# Shaping a minibinder against a putative Bacillales phosphoesterase

The target is the putative phosphoesterase SAMN05518846_104119 from Bacillales, possibly a single domain of it: MMYSIVVFPSSKVQEVANSYRKRYDSAYALIPPYIRLKEGFELEEAQLPELVSHLEQVASSTESFTAQFHRVSSFHPTTNVIYLALQNKEPFTALHQKIANQCVNEKETYAYVPHLTIGRDLSDDELRDLTGQMSMAKIDLTSEVDRFHLIYQLEDGIWSVYQTFLLKK

The starting design is a helical minibinder of 81 residues: DRALRRLADAFDDRAYFGTNPDWPAIAVNRLRAFGGELSPRGRRLLARYARRYRALSTDAERDRYVRASFRDLVRRLLRER

Structure prediction before any mutation:
Amino acid sequence: MMYSIVVFPSSKVQEVANSYRKRYDSAYALIPPYIRLKEGFELEEAQLPELVSHLEQVASSTESFTAQFHRVSSFHPTTNVIYLALQNKEPFTALHQKIANQCVNEKETYAYVPHLTIGRDLSDDELRDLTGQMSMAKIDLTSEVDRFHLIYQLEDGIWSVYQTFLLKK
Amino acid sequence: DRALRRLADAFDDRAYFGTNPDWPAIAVNRLRAFGGELSPRGRRLLARYARRYRALSTDAERDRYVRASFRDLVRRLLRER
């Protein structure tokens, strides 16, 4: 079964993100706005208890923090993804590293960038037009990050929460 | 090969870097596309570079690391085609 590990931001950030995602993100109907902590991975159900125990330990040793989104950026030319960029990435990188330390997967990226995708699978023309349009927009959004989620993908492609993990206050 | 050389030149261009603070990750992740064209020694070199990158703690460290080393890395990978 396919799993991932994510943060869902505050409702205000989700509203803003969804105002773009509805038109530009093919995953709009499949998952709420999210910040990925671990790329998708396959796991057998028998392996879940060990993963859950690890994630509980990570959450219990990690303080809650505030995410600040400060600009629109793209991953061009690596991928045609447009995203809300984070000003202070270190807390997300630390969570990613703690989680990945126990969840070895051959498909890990070389360089983790925490981000909130607002558009994907864009043509080069769409990316250029949207980036130009949004570069004039000032982004100043915050979200409390006090939990993360282990999610799994259903047969129809929709993601569902398996378990929520609360960070320290 | 020409693709690797073009990548090095693109990331050496100051205009390409722009104002995107995530450019070091974008550059490193672009190298993944060339893994199939590298010798086993080249793939090990790339993997070691990526491991060192992931071990860095701050964006400032990552920026310095890639600025100091990316062009030389590509030059070395070109010899491992």

The site has three main parts. A target strand carrying Arg71, Ser73 and Ser74 leads into a loop from Phe75 to Thr78, and this stretch meets binder residues including Thr19, Asn20 and Ile26. Target Tyr83, Lys89 and Val113 gather around binder Asp22. Another target loop presents Tyr110 and Ala111 to the binder's third and fourth helices.

All structures and binding effects described here come from computation rather than experiment. Each variant is made from the incumbent, the best design so far, and compared with it. Mutated residues always belong to the binder.

## 1. Positions 20, 29 and 30

This variant has tyrosine in place of Asn20, tryptophan in place of Asn29 and leucine in place of Arg30. The asparagines hydrogen-bond to the target backbone, Asn20 at Ser74 and Asn29 at Tyr110 and Ala111, while Arg30 rests against target Thr78.

Predicted binding is greatly reduced, and the binder cannot be placed reliably. Large rings may be unable to reproduce the close backbone bonds of a small amide, though no single mutation can be blamed.

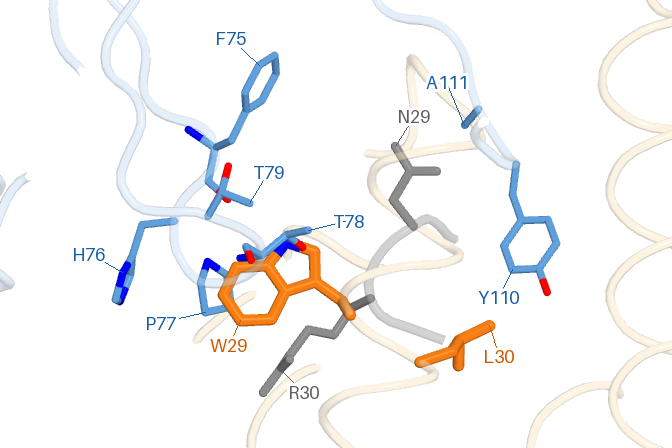
Tryptophan in place of Asn29 and leucine in place of Arg30, overlaid on the earlier pose, with old side chains gray, new ones orange and target residues, including Thr78, Tyr110 and Ala111, blue. Each close-up shows one of several predicted models, with close polar atoms joined by dashes; the description keeps to bonds found in a majority of the models.

## 2. Positions 16, 21 and 29

Here the binder takes phenylalanine in place of Tyr16, serine in place of Pro21 and aspartate in place of Asn29. The originals contact target Pro77, Arg71 and the Tyr110–Ala111 backbone, respectively.

The variant ranks far worse and yields no dependable pose. Aspartate lacks asparagine's side-chain hydrogen-bond donor, serine may loosen the loop, and phenylalanine removes a hydroxyl. Any of these could contribute.

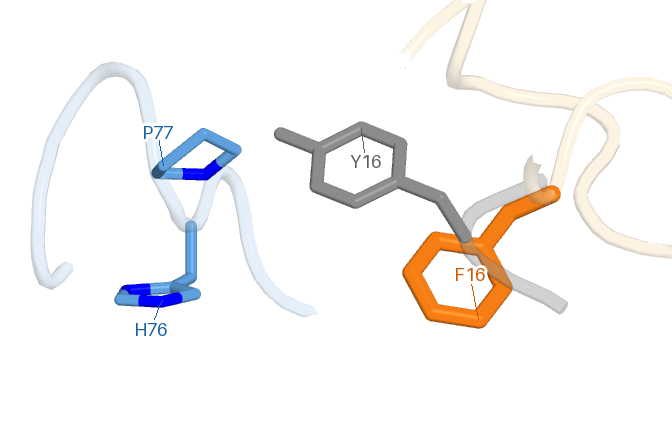
Phenylalanine in place of Tyr16, overlaid on the earlier pose beside target His76 and Pro77.

## 3. Position 51

The sole mutation is glutamate in place of Arg51, a fourth-helix residue with no lasting target contact.

Predicted binding is improved, and this variant becomes the incumbent. Glu51 makes no lasting contact either, so contacts do not explain the gain. It may ease charge repulsion within an arginine-rich helix.

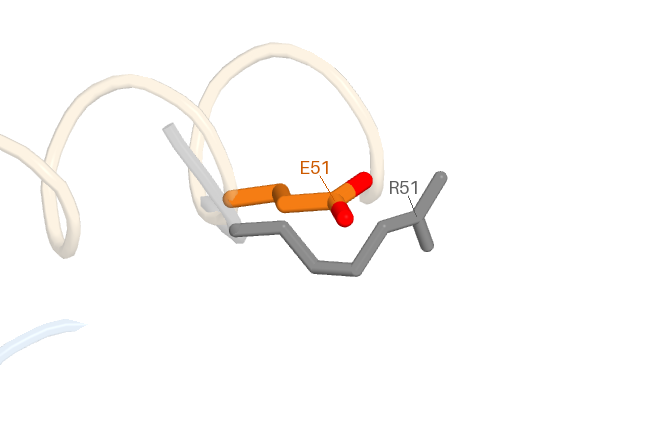
Glutamate in place of Arg51, with no target residue near enough to draw.

## 4. Positions 10, 18 and 20

This variant combines leucine in place of Ala10, glutamate in place of Gly18 and histidine in place of Asn20. Only Asn20 consistently engages the target, hydrogen-bonding in the incumbent to the target's Ser74 backbone and Tyr83.

The modelled interface improves, and all three mutations are carried forward. Leu10 reaches from the first helix to target Pro77, Glu18 grazes target Arg71, and His20 hydrogen-bonds to target Ser74. Binder Tyr16 also gains a bond to the backbone of target His76, and binder Thr19 a backbone hydrogen bond with target Ser73. Added nonpolar contact and better pairing along the strand plausibly help, but the credit cannot be divided.

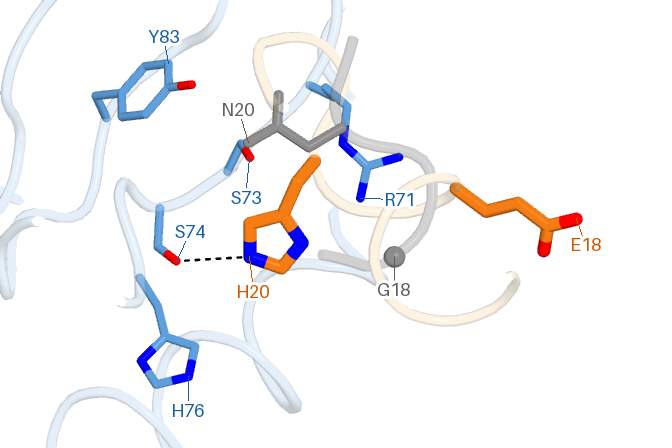
Histidine in place of Asn20 and glutamate in place of Gly18, near target Arg71, Ser73, Ser74 and Tyr83.

## 5. Positions 26, 30 and 32

The third helix receives glycine in place of Ile26, tyrosine in place of Arg30 and proline in place of Arg32. Ile26 lies against target Phe75 and has a backbone hydrogen bond with target Thr78. Arg30 touches target Pro77 and Thr78, while Arg32 touches target Tyr110 and bonds to the backbone of target Glu108.

The combination is predicted to diminish binding sharply. Gly26 keeps the backbone bond, but the mutated positions lose their contacts with target Phe75, Pro77 and Glu108. Losing isoleucine's hydrophobic side chain is one plausible cost, although it is not tested alone.

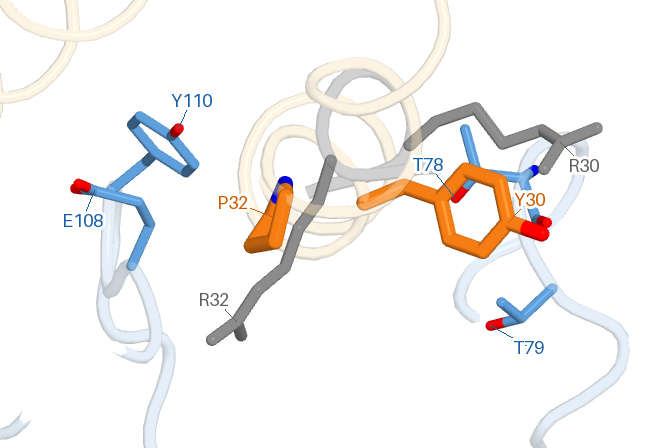
Proline in place of Arg32 and tyrosine in place of Arg30 near target Thr78, Glu108 and Tyr110, with the old binder overlaid on the new pose.

## 6. Positions 30, 57 and 73

Tyrosine in place of Arg30 now accompanies threonine in place of Ser57 and valine in place of Leu73. Arg30 meets target Pro77 and Thr78, Ser57 brushes target Glu90, and Leu73 has no regular target partner.

The variant ranks worse. Tyr30 keeps arginine's partners and binder Leu7 gains contact with target Pro77. However, binder Val28 leaves target Tyr110, and binder Asn29 and Arg32 lose their bonds to the target backbone at Tyr110 and Glu108. This suggests a less favorable seating of the third helix.

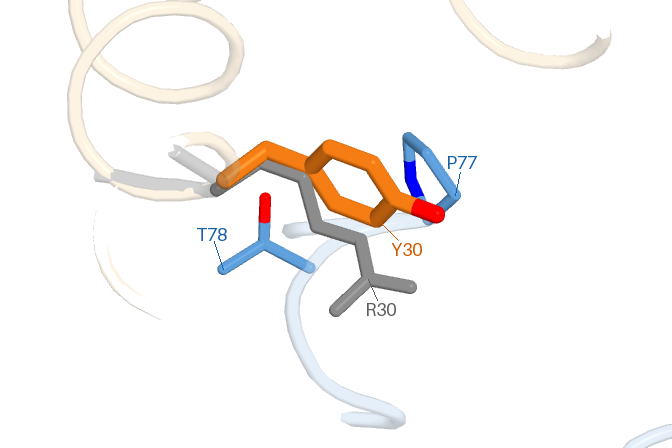
Tyrosine in place of Arg30, beside target Pro77 and Thr78.

## 7. Positions 30, 47 and 57

Tyrosine in place of Arg30 and threonine in place of Ser57 return, with glutamate in place of Ala47. Arg30 adjoins target Pro77 and Thr78, Ser57 skims target Glu90, and Ala47 makes no sustained contact.

Predicted binding is strongly reduced. Tyr30 retains its neighbors, but binder Val28, Asn29 and Arg32 suffer the same losses as in variant 6. Binder Asn29 now leans on target Tyr110, and binder Arg32 bonds to the backbone of target Thr109, apparently without compensating. The contacts do not clearly explain the larger penalty.

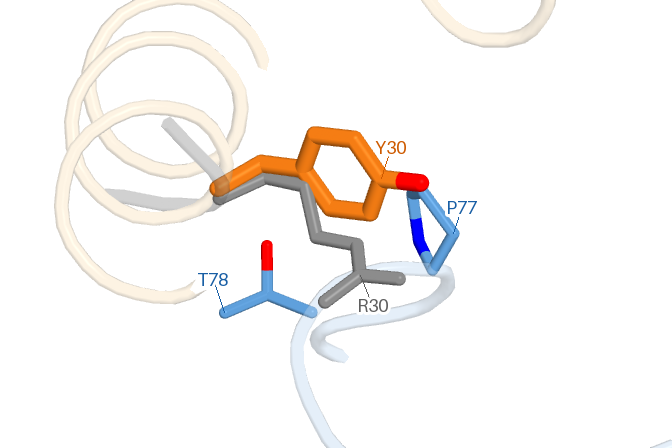
Tyrosine in place of Arg30, with target Pro77 and Thr78.

## 8. Position 32

Proline in place of Arg32 is tested alone. The arginine lies against target Tyr110 and hydrogen-bonds to the backbone of target Glu108.

This variant is expected to be a much weaker binder. Pro32 still touches target Tyr110, but the hydrogen bond disappears, and binder Tyr16 no longer nestles against target His76. Proline cannot donate a hydrogen bond and constrains the backbone, costs that seem to go unrepaid in this sequence.

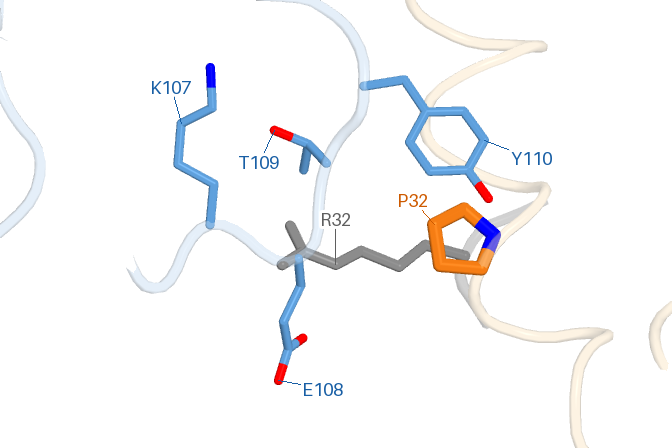
Proline in place of Arg32, near target Lys107, Glu108, Thr109 and Tyr110.

## 9. Position 57

The only mutation is threonine in place of Ser57, a loop residue in glancing contact with target Glu90.

Predicted binding is essentially unchanged, and the incumbent stays. Thr57 makes the same marginal contact, so an extra methyl group seems immaterial here. That points toward the other mutations in variants 6 and 7.

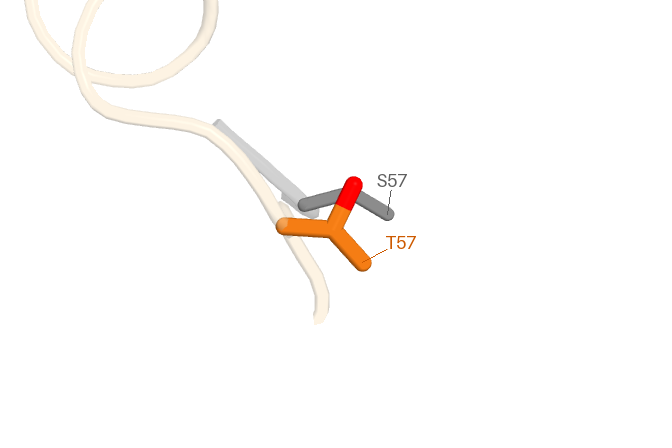
Threonine in place of Ser57, with no target residue close enough to show.

## 10. Positions 53, 54 and 62

This variant has asparagine in place of Tyr53, lysine in place of Arg54 and lysine in place of Arg62. Tyr53 touches target Ala111, Arg54 lies against target Tyr110 and bonds to its backbone, and Arg62 has no consistent target contact.

It ranks far worse, and its placement is uncertain. Removing an aromatic ring and arginine's flat guanidinium group may deprive the fourth helix of its hold on this target loop.

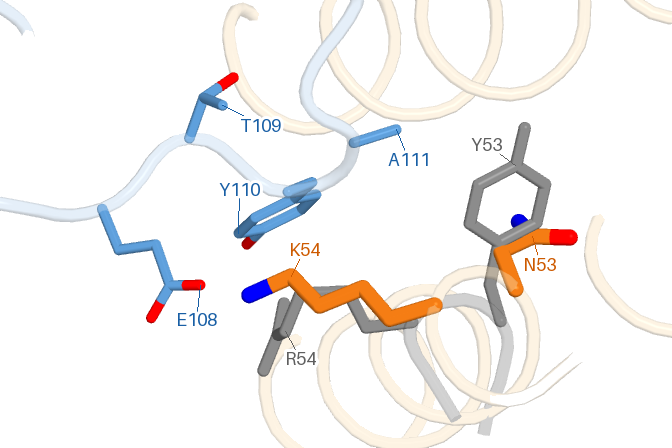
Lysine in place of Arg54 and asparagine in place of Tyr53, overlaid on the earlier pose near target Tyr110 and Ala111.

## 11. Position 18

Lysine in place of Glu18 reverses a charge in the second helix, where glutamate lightly contacts target Arg71.

The modelled interface deteriorates severely. The binder adopts a different pose, in which Lys18 has no stable target partner. Repulsion from target Arg71 is a reasonable inference, since charges interact even without close contact.

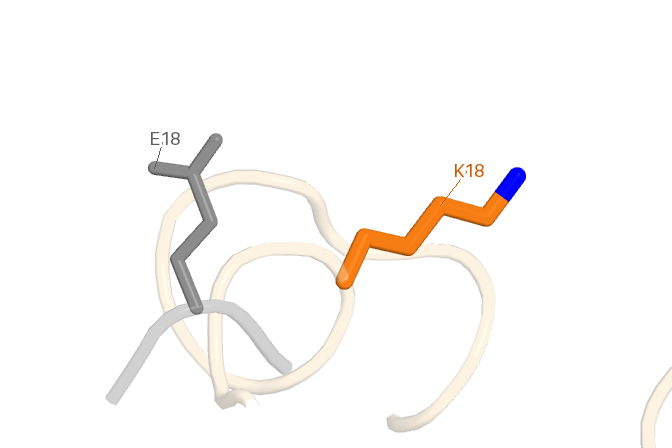
Lysine in place of Glu18, with the old binder overlaid on the new pose and no target residue within drawing range.

## 12. Positions 25, 28 and 50

The mutations are isoleucine in place of Ala25, methionine in place of Val28 and glycine in place of Ala50. Ala25 grazes target Ala111 and Val113, Val28 meets target Tyr110 and Ala111, and Ala50 touches target Tyr110.

Predicted binding is greatly reduced, with no trustworthy arrangement of the complex. The larger side chains may crowd a snug surface, while glycine may destabilize the fourth helix.

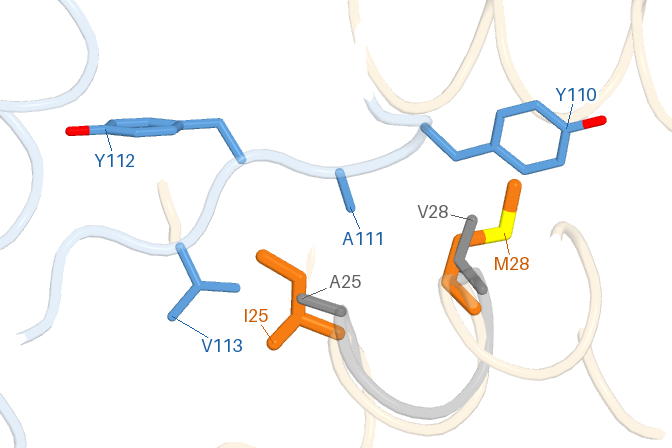
Isoleucine in place of Ala25 and methionine in place of Val28, overlaid on the earlier pose beside target Tyr110 through Val113.

## 13. Position 22

This variant puts isoleucine in place of Asp22, a loop residue that hydrogen-bonds to target Tyr83, forms a salt bridge with target Lys89 and touches target Val113.

The mutation is predicted to diminish binding drastically, and no reliable pose emerges. Isoleucine can supply neither polar interaction, so the carboxylate probably serves as an anchor.

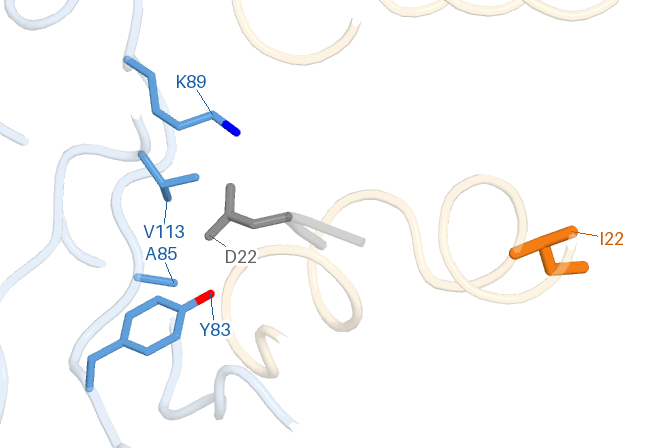
Isoleucine in place of Asp22, overlaid on the earlier pose among target Tyr83, Ala85, Lys89 and Val113.

## 14. Position 30

Tyrosine in place of Arg30 now appears alone, where arginine contacts target Pro77 and Thr78.

The variant ranks worse. Tyr30 preserves those contacts, but the losses at binder Val28, Asn29 and Arg32 seen in variants 6 and 7 recur, despite new contacts with target Glu90, Thr109 and Tyr110. Tyrosine is therefore enough to produce that pattern in this background, perhaps by nudging the third helix.

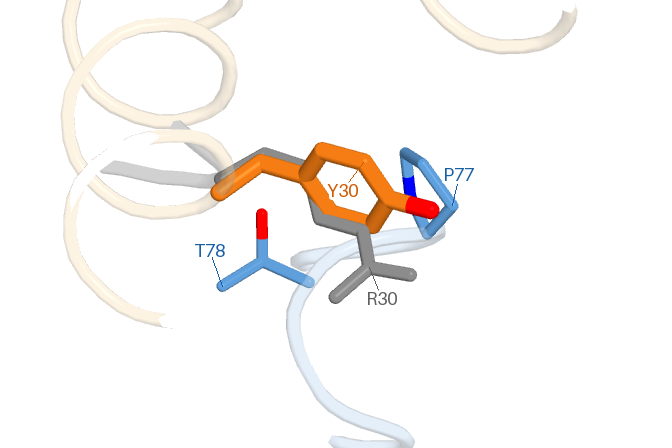
Tyrosine in place of Arg30, next to target Pro77 and Thr78.

## 15. Positions 7, 20 and 59

The binder takes phenylalanine in place of Leu7, phenylalanine in place of His20 and asparagine in place of Asp59. Leu7 brushes target Pro77, His20 hydrogen-bonds to target Ser74, and Asp59 forms a salt bridge with target Lys89.

The result is expected to be a far weaker binder, and its position is unresolved. Phe20 cannot make histidine's side-chain bond and Asn59 lacks the charge, either of which could matter, as could bulk at position 7.

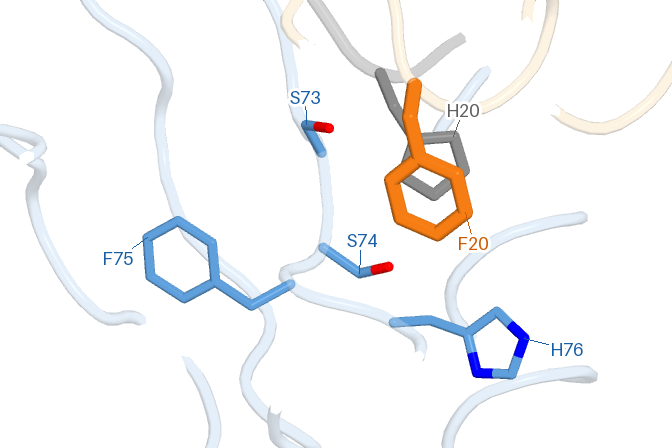
Phenylalanine in place of His20, overlaid on the earlier pose beside target Ser73 through His76.

## 16. Positions 30, 32 and 79

This variant joins tyrosine in place of Arg30, proline in place of Arg32 and glycine in place of Arg79. Arg30 contacts target Pro77 and Thr78, Arg32 contacts target Glu108 and Tyr110, and Arg79, near the binder's end, has no persistent target partner.

Predicted binding is improved, making this the incumbent, although Tyr30 and Pro32 each rank worse alone. Tyr30 lies against target Pro77 and Thr78, and Pro32 against target Tyr110. Binder Leu7 and Leu10 gain contact with target Pro77 and His76, respectively. Binder Tyr53 shifts from target Ala111 to Tyr110, which binder Leu46 releases.

Binder Val28 and Asn29 keep the interactions with target Tyr110 that Tyr30 alone disrupts. Proline may let the helix accommodate tyrosine, though Gly79 could also contribute. Variant 5 carries the same pair, so its poor showing presumably reflects Gly26, the absence of Gly79, or both.

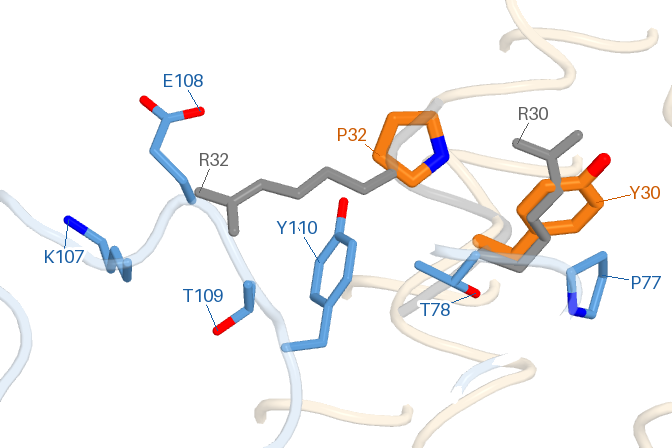
Proline in place of Arg32 and tyrosine in place of Arg30, near target Pro77, Thr78, Glu108 and Tyr110.

## 17. Positions 6, 31 and 57

The mutations are alanine in place of Arg6, phenylalanine in place of Leu31 and threonine in place of Ser57. Leu31 just reaches target Tyr110, and the others have no regular target contact in this incumbent.

The modelled interface deteriorates markedly. None of the new side chains engages the target consistently. Binder Asn29 and Tyr53 gain some packing, but binder Leu10 leaves target His76, binder Val28 leaves target Tyr110, and Asn29 loses its bond to that tyrosine's backbone. The bulkier Phe31 may displace the third helix, although its effect is not isolated.

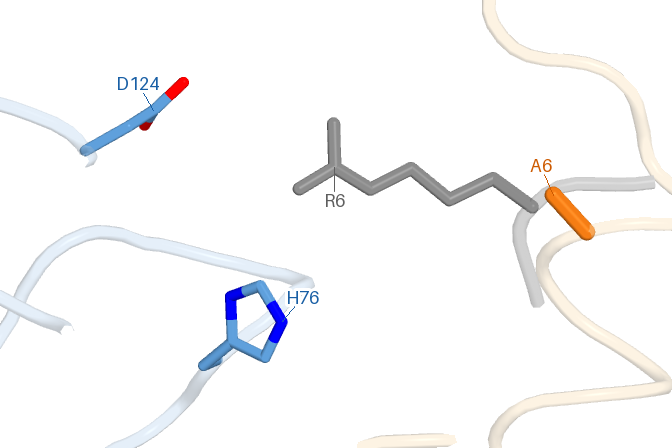
Alanine in place of Arg6, with target His76 and Asp124.

## The resulting design

The best design overall is variant 16: DRALRRLADLFDDRAYFETHPDWPAIAVNYLPAFGGELSPRGRRLLARYAERYRALSTDAERDRYVRASFRDLVRRLLGER

It carries Leu10, Glu18, His20, Tyr30, Pro32, Glu51 and Gly79, ranks far better than the start, and has a confidently predicted interface.

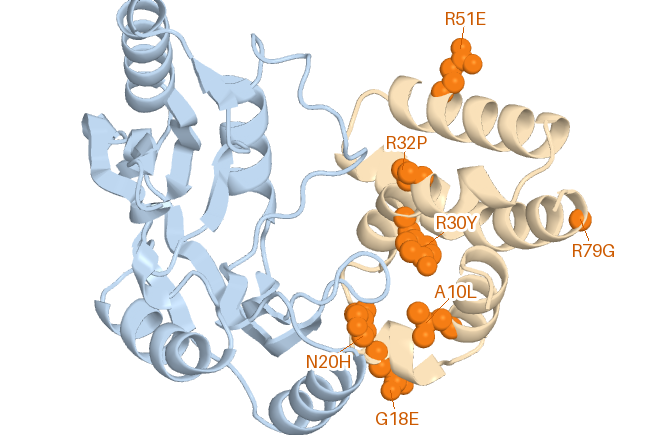
The final complex, with the target pale blue, the binder pale orange and side chains that differ from the start as orange spheres.

## What this target wants

The predictions most clearly favor aspartate at binder position 22, facing target Tyr83 and Lys89, and glutamate over lysine at position 18, near target Arg71. Evidence from combined mutations also supports hydrogen-bonding side chains at binder positions 20 and 29: histidine for target Ser74, and asparagine for the target backbone at Tyr110 and Ala111.

Nonpolar contacts surround these polar ones. Binder Leu7, Leu10, Ile26 and Tyr30 cover the target's Phe75–Thr78 loop, while binder Val28, Pro32, Ala50, Tyr53 and Arg54 enclose target Tyr110. Tyr30 and Pro32 are favored only together, in a design that also has Ile26 and Gly79.

The predictions disfavor combinations that put large hydrophobic rings at binder positions 20 or 29, add bulk at 25, 28 or 31, or trim the side chains at 26, 50 or 53. Every variant seen to lose the Val28 contact and Asn29 hydrogen bond with target Tyr110 ranks worse, so those interactions are worth checking after any nearby mutation.